Designing a minibinder against carbon monoxide dehydrogenase subunit G

The target, subunit G of carbon monoxide dehydrogenase from Sulfolobaceae: MSIEGSFHTSRDVKKFFENYQNFISCIPNVKDINDKKFKLDAQVGGFSVTADGELVSFKQSGDTYEYEIKINGPGVTINIKTVYKLQNNEISWSSHYNYEGFAVSMVGSLLDTTIQNMIKATNECIRTKLG

The starting design, a helical minibinder of 91 residues: SPALARFIEELEELIEEAEELAEENASDPELKEEIEELIRIARKLLSVVERAEEEGDEESSEKFEEEVQVLIQIFKQRLERLKRKARRRRQ

The two are predicted to dock like this:
């Protein structure tokens, strides 16, 4: 699954993306952040679930920043890779995600909406902090 | 295992209760569909638990049982929210 967007920025934003804590802190309902590990309260079909999360990869190449997180829920593992490209006071982003585990077939239709909303909210938080 | 048998009973009770709620709200198609979606998901979990009981317990059954228990609680709370939604729509 993938989702993408873009937003306009003021000037020099590389300092924001170089500190991956800024990305983690923008994940909606994130809590208990300890470096690359965190917990998050997510909604699955209107029910709140506390999941364990981790930033498992951070890569910087030129004007491109890549974050990979892994979220462990009950019977499901969610992997999200988000790439930011910085160009001419604009940030384009793209996210790819997948999930696995015995609960995927049960909550899959609920997970897509939840994950897409989480990704969009993360990027809205980033936009606001950079605006 | 005793835990798996208990989970099967809990899921069967949850499904029965949700089916009754769907019947009571047949005149509200949107709410009925939300309830029926819960029923479909609960039946899938029931099938997974029934298969696990038939195959017997394996070395990782404790973790599986813990995750099933969490999923059952999620489904129960969603049913309670749907019951409250149904009451609000009548008032």
């Amino acid at each position: 699954m993938s989702i993408e967007g873009s937003f306009h920025t003021s000037r020099d934003v590389k300092k924001f993306f170089e500190n991956y804590q800024n990305f983690i802190s923008c994940i909606p309902n994130v809590k208990d952040i300890n470096d690359k590990k965190f917990k998050l309260d997510a909604q699955v079909g209107g029910f709140s679930v506390t999941a364990d999360g981790e930033l498992v990869s951070f890569k910087q190449s030129g004007d491109t920043y890549e974050y990979e997180i892994k979220i462990n829920g009950p019977g499901v593992t969610i992997n999200i890779k988000t790439v930011y490209k910085l160009q001419n006071n604009e940030i384009s982003w793209s996210s790819h995600y997948n999930y696995e585990g015995f609960a995927v077939s049960m909550v899959g239709s609920l997970l897509d909406t939840t994950i897409q909303n989480m990704i969009k909210a993360t990027n809205e938080c980033i936009r606001t902090k950079l605006g | 295992s005793p835990a798996l048998a208990r989970f099967i009973e809990e899921l069967e009770e949850l499904i029965e209760e949700a089916e009754e709620l769907a019947e009571e709200n047949a005149s509200d198609p949107e709410l009925k569909e939300e309830i029926e979606e819960l029923i479909r998901i609960a039946r899938k979990l029931l099938s997974v638990v029934e298969r696990a009981e038939e195959e017997g317990d394996e070395e990782s059954s404790e973790k599986f049982e813990e995750e099933v228990q969490v999923l059952i609680q999620i489904f129960k709370q969603r049913l309670e929210r749907l019951k409250r939604k149904a009451r609000r729509r009548r008032q």

The site on the target was largely nonpolar, with F47 on a strand, P74, G75 and F102 in loops, and M106 on a helix. From its second helix, the binder laid I41, K44 and L45 against M106. From its third, F64, E67, V68 and L71 surrounded F102, E67 and V70 met P74, and I74 and Q77 reached F47. Binder E67 also made a hydrogen bond to the backbone of target G75.

All structures and outcomes here were computed, not measured, and each effect reflects how a predictive model rated the interface. Every step mutated the running best, initially the starting design, and was compared with it. Mutations always refer to the binder.

The first step combined I41V and L71A, and it came out behind in the prediction. Binder I41 had rested on target M106, and L71 on target F102. Valine is one carbon smaller than isoleucine, and alanine lacks the whole branch of leucine, so both helices may have lost useful nonpolar surface. The variant could not be placed reliably on the target, which left its contacts unknown.

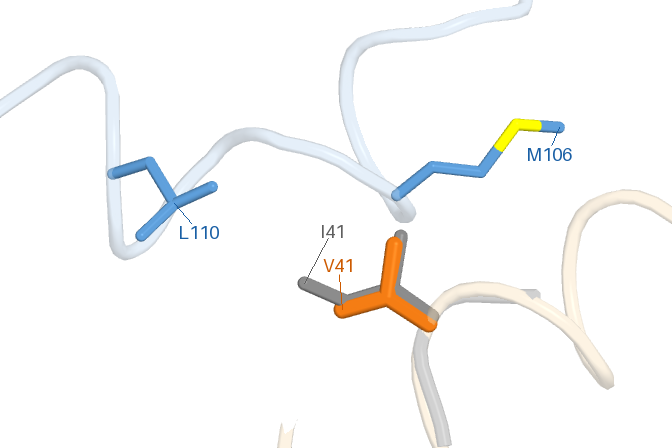
I41V near target M106 and L110, with the variant laid onto the earlier pose, the old side chain in gray, the new one in orange and target residues in blue. These views use one predicted model apiece and draw its polar contacts as dashes; only those that persist from model to model count as bonds in the text.

The second step, F64V with E67I, was computed to be unfavorable. Both original residues had touched target F102, and E67 had also met P74 and bonded to G75. An isoleucine side chain cannot form that hydrogen bond, and valine has much less reach than phenylalanine. Either change could have mattered, but the binding mode was too uncertain to show which.

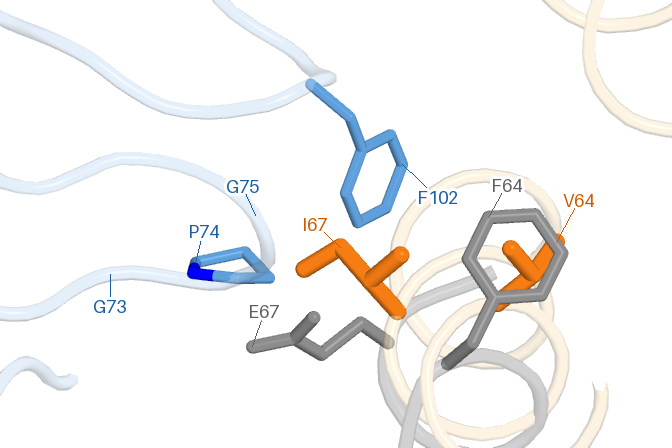
E67I and F64V with target G73, P74, G75 and F102, the variant superposed on the earlier pose.

Pairing L45S with E67K gave a poorer predicted binder, again without a dependable pose. Serine put a small polar group where leucine had covered target M106. Lysine reversed the charge at position 67 and, unlike glutamate, cannot accept a hydrogen bond from a backbone NH, the likely partner at target G75.

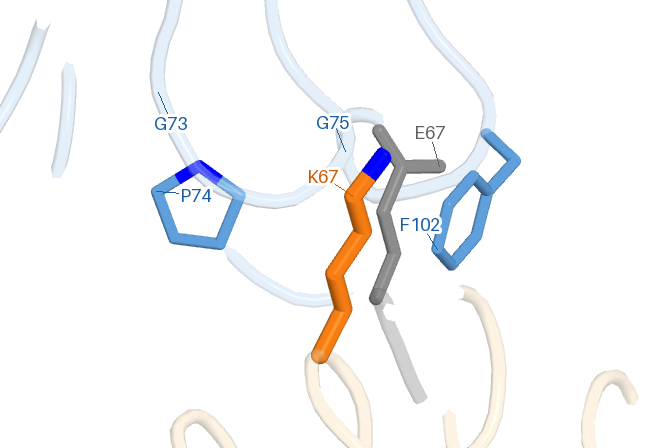
E67K beside target G73, P74, G75 and F102.

Next came F64I and L71I, which together underperformed in silico. Both positions had faced target F102, and both stayed hydrophobic, yet the model found no convincing placement. Isoleucine branches close to the backbone and has neither the flat face of phenylalanine nor the shape of leucine, suggesting that shape mattered around this ring.

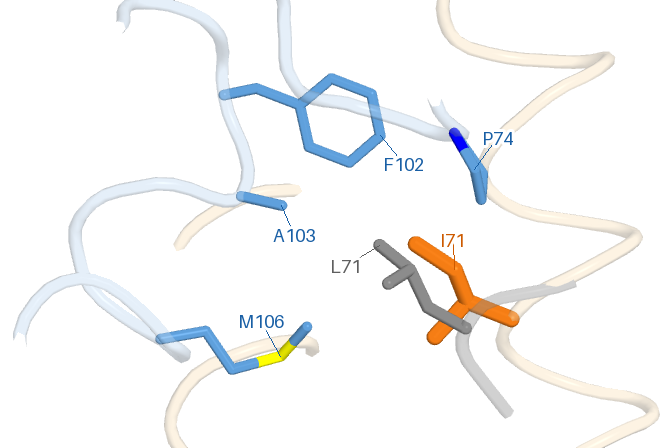
L71I among target P74, F102, A103 and M106.

K44M with F64L came out behind as well. Binder K44 had lain against target M106, as the hydrocarbon stretch of a lysine can, and F64 against F102. Methionine and leucine are both reasonable partners for such residues, so the loss had no obvious cause, and the new pose was too doubtful to interpret. The starting design remained the running best.

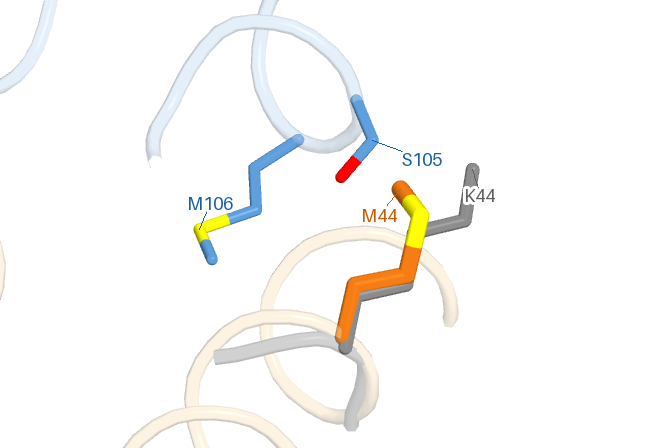
K44M near target S105 and M106, with the variant overlaid on the earlier pose.

The sixth step introduced E34R and E67D, and it was computed to be strongly favorable. Position 34, on the second helix, had no consistent contact with the target before or after. Aspartate at 67 kept the hydrogen bond to target G75 and the contacts with P74 and F102, and it now also nestled against G75 itself. Elsewhere, binder L38, I41 and F75 gained contact with target F47, while Q77 lost it.

One reading is that the shorter acid let the binder settle closer while preserving the hydrogen bond. The charge reversal at 34 could have acted indirectly, however, so the credit belonged to the pair. Both mutations were carried into the new running best.

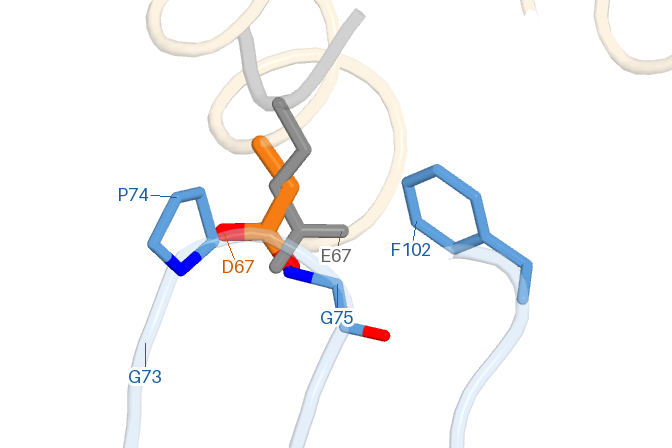
E67D with target G73, P74, G75 and F102.

E37L and V48I followed, and this variant outperformed the running best in silico. Both positions lay on the second helix. Glutamate 37 had only grazed target F47 and L110, whereas leucine sat properly against F47. Valine 48 had touched target F102, and the slightly larger isoleucine reached M106 too. Binder I74 also gained a contact with target V49. Fuller coverage of nonpolar surface was a plausible explanation, though the two contributions were not separated. Both mutations were kept, and this design became the running best.

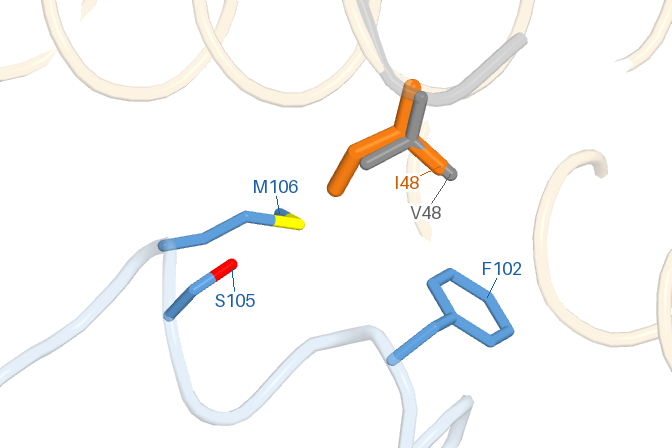
V48I next to target F102, S105 and M106.

With L37F and F64M, the prediction was essentially unchanged. Phenylalanine at 37 kept the contact with target F47 and extended to G45 and L110, while methionine at 64 still met F102. A long, flexible methionine may mimic the reach of the ring better than the branched residues tried there earlier, though a gain at one position could have hidden a loss at the other. Neither mutation was adopted.

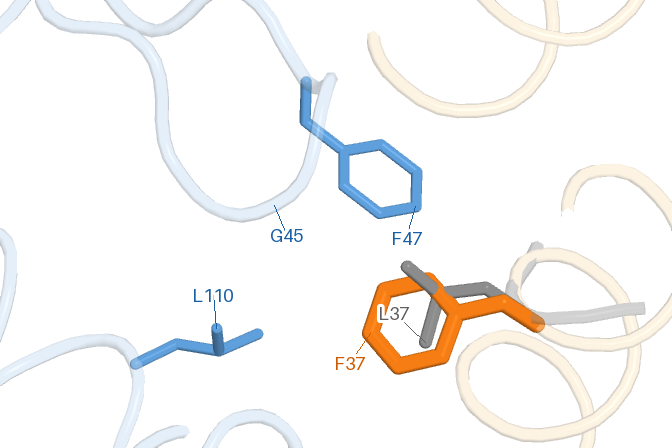
L37F with target G45, F47 and L110.

The ninth step paired L37F with L45Q and produced a much poorer predicted binder. This time F37 touched target L110 but left F47. Glutamine at 45 still met target M106, but brought a polar amide to a nonpolar partner. On the third helix, binder R78 lost both its contact with target F47 and the hydrogen bond it had been making to the backbone of G46. Since L37F had been tolerated in the previous pairing, suspicion fell mainly on L45Q.

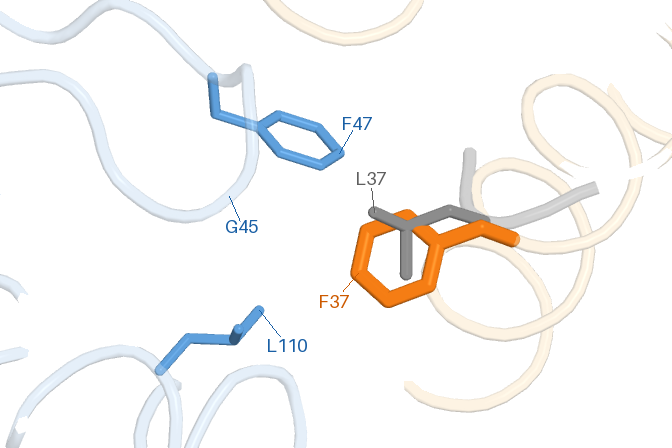
L37F shown against target G45, F47 and L110.

L45F with F64M came out far behind in the prediction. The new residues kept their partners, target M106 and F102 respectively, but binder L37 lost target F47 and R78 lost its hydrogen bond to G46. F64M had also appeared in the neutral pair, making L45F the likelier cause. A bulky ring at 45 may have shifted the binder enough to disturb distant contacts.

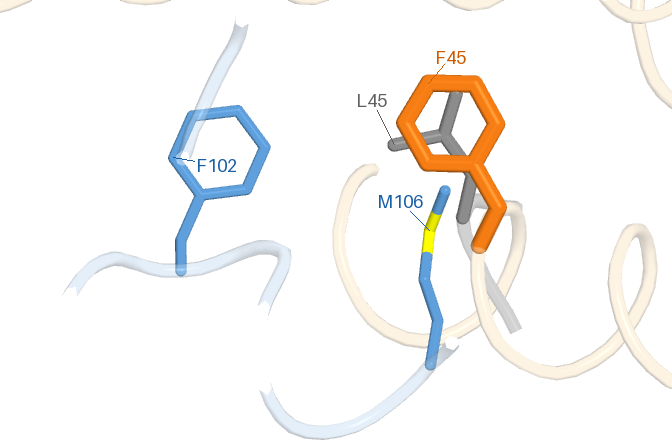
L45F near target F102 and M106.

The combination of D67L and R78V was computed to be strongly unfavorable. In the running best, these third-helix residues bonded to the backbone at target G75 and G46, and R78 also lay along G46 and F47. Glycine has no side chain, so its backbone is often accessible to polar partners. Leucine and valine side chains could supply neither bond, which may explain why no trustworthy pose emerged.

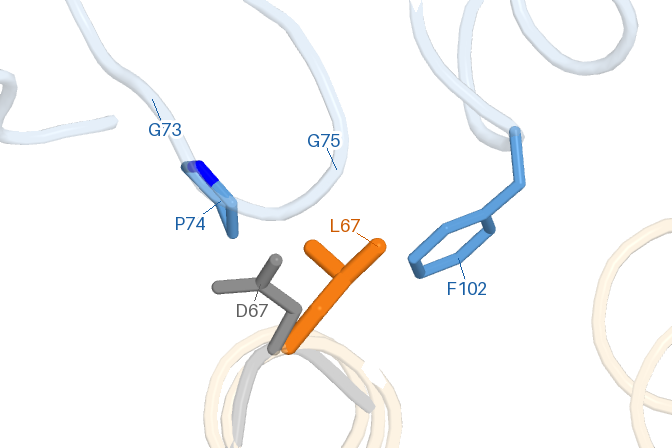
D67L with target G73, P74, G75 and F102, the variant placed onto the earlier pose.

D67K and R78K likewise underperformed by a wide margin in silico, leaving the pose unresolved. Lysine at 78 retained the positive charge but lacked the flat guanidinium group of arginine, which had been the residue facing target G46 and F47. Lysine at 67 removed the acid beside G75. That was probably the more drastic change, although the pair could not establish it.

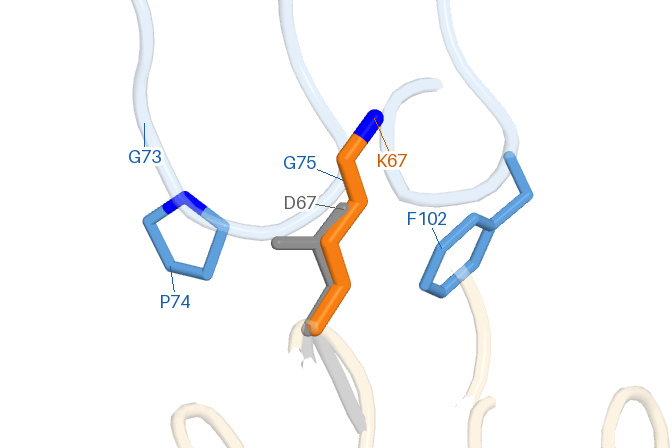
D67K beside target G73, P74, G75 and F102, with the variant superposed on the earlier pose.

Step thirteen, F64L with D67E, gave a poorer predicted binder. The binder adopted a different pose, in which L64 had no lasting target contact. Glutamate at 67 touched target P74 but lost G75, F102 and the hydrogen bond. This fitted a preference for the shorter acid, but F64L had also been part of an earlier loss and could have been responsible.

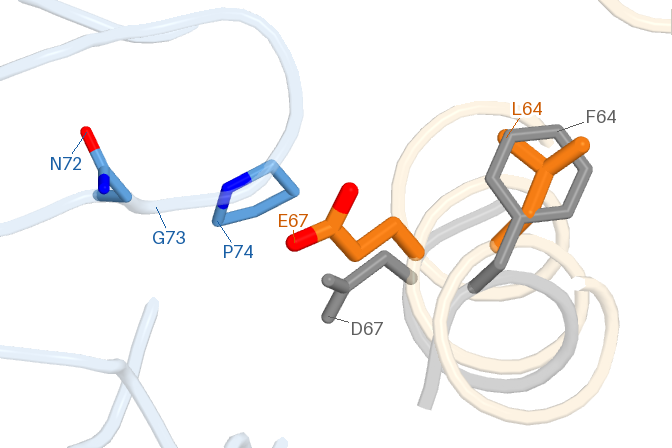
D67E and F64L with target N72, G73 and P74, the old binder laid onto the new pose.

R78H with R81Q came out about level in the prediction. Histidine reproduced the contacts of arginine, bonding to the backbone of target G46 and resting on G46 and F47, which suggested that another flat hydrogen bond donor could serve. Binder R81 had only brushed target Q43, G46 and S48, and glutamine remained just as marginal near G46 and S48. The running best was unchanged.

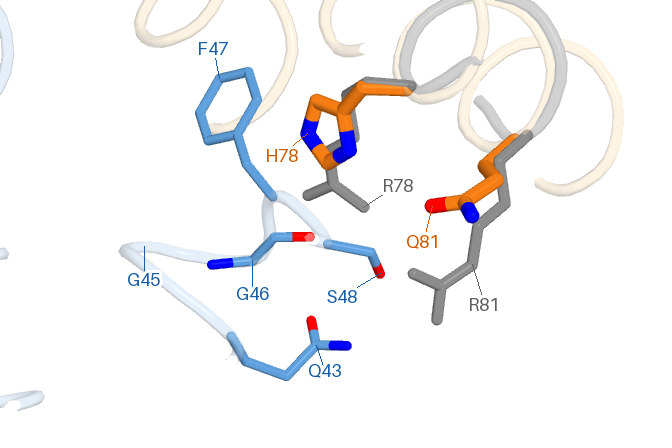
R78H and R81Q with target Q43, G45, G46, F47 and S48.

V70S and F75L were computed to be roughly neutral. Serine at 70 still touched target P74, and leucine at 75 still touched target F47. These third-helix positions seemed able to keep their partners with smaller side chains, but the pair offered no predicted advantage and was not carried forward.

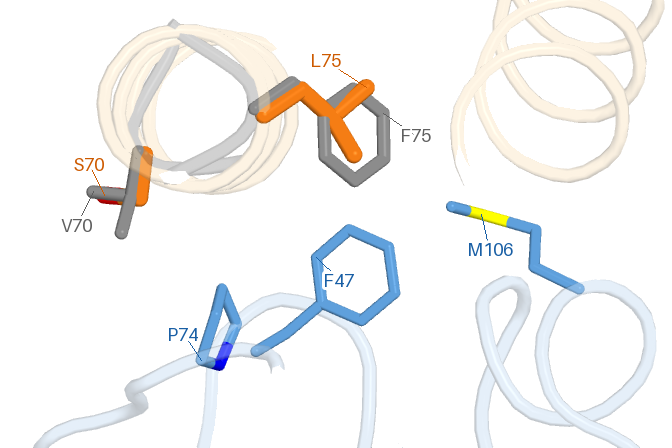
F75L and V70S with target F47, P74 and M106.

L45V with R78Q was a far poorer predicted binder. Valine still met target M106. Glutamine kept the hydrogen bond to target G46 and the contact with F47, though it no longer lay closely against G46. These modest contact changes did not explain so large a loss. Every replacement of L45 had accompanied a decline, hinting at a specific fit for leucine, but R78Q could have contributed.

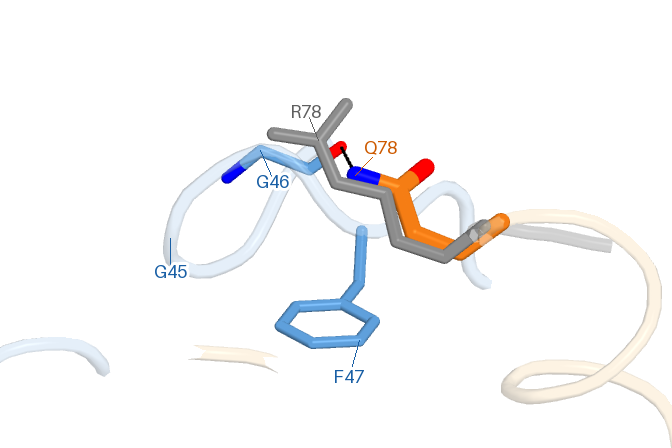
R78Q near target G45, G46 and F47.

The best design overall was the one from the seventh step, carrying E34R, E37L, V48I and E67D. It came out far ahead of the start in the prediction, with a confidently modelled interface.

Its sequence: SPALARFIEELEELIEEAEELAEENASDPELKERIELLIRIARKLLSIVERAEEEGDEESSEKFEEDVQVLIQIFKQRLERLKRKARRRRQ

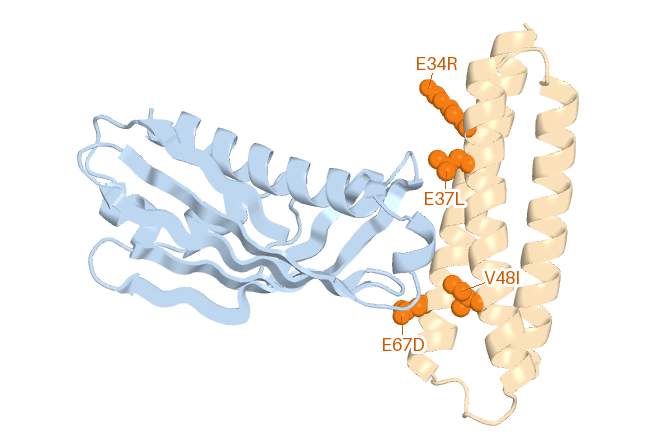
The whole final complex, with the target in pale blue, the binder in pale orange and side chains that differ from the start as orange spheres.

For this target, the predictions favor broad nonpolar coverage with a backbone hydrogen bond toward each end. Target F47 was covered by binder L37, L38, I41, I74 and F75, target M106 by I41, K44, L45 and I48, and target F102 chiefly by I48, F64, V68 and L71. The preferred polar partners were a short acid at 67 for G75 and a flat donor, arginine or histidine, at 78 for G46. Leucine was favored at 45 and 71, and phenylalanine or possibly methionine at 64, while 37, 70, 75 and 81 allowed some variation.

Because the mutations came in pairs, these individual preferences remain inferences. With that caution, the predictions favor avoiding smaller, polar or aromatic replacements at 45, branched aliphatic residues at 64, hydrophobic or positive residues at 67, and changes that shrink the side chains at both 41 and 71.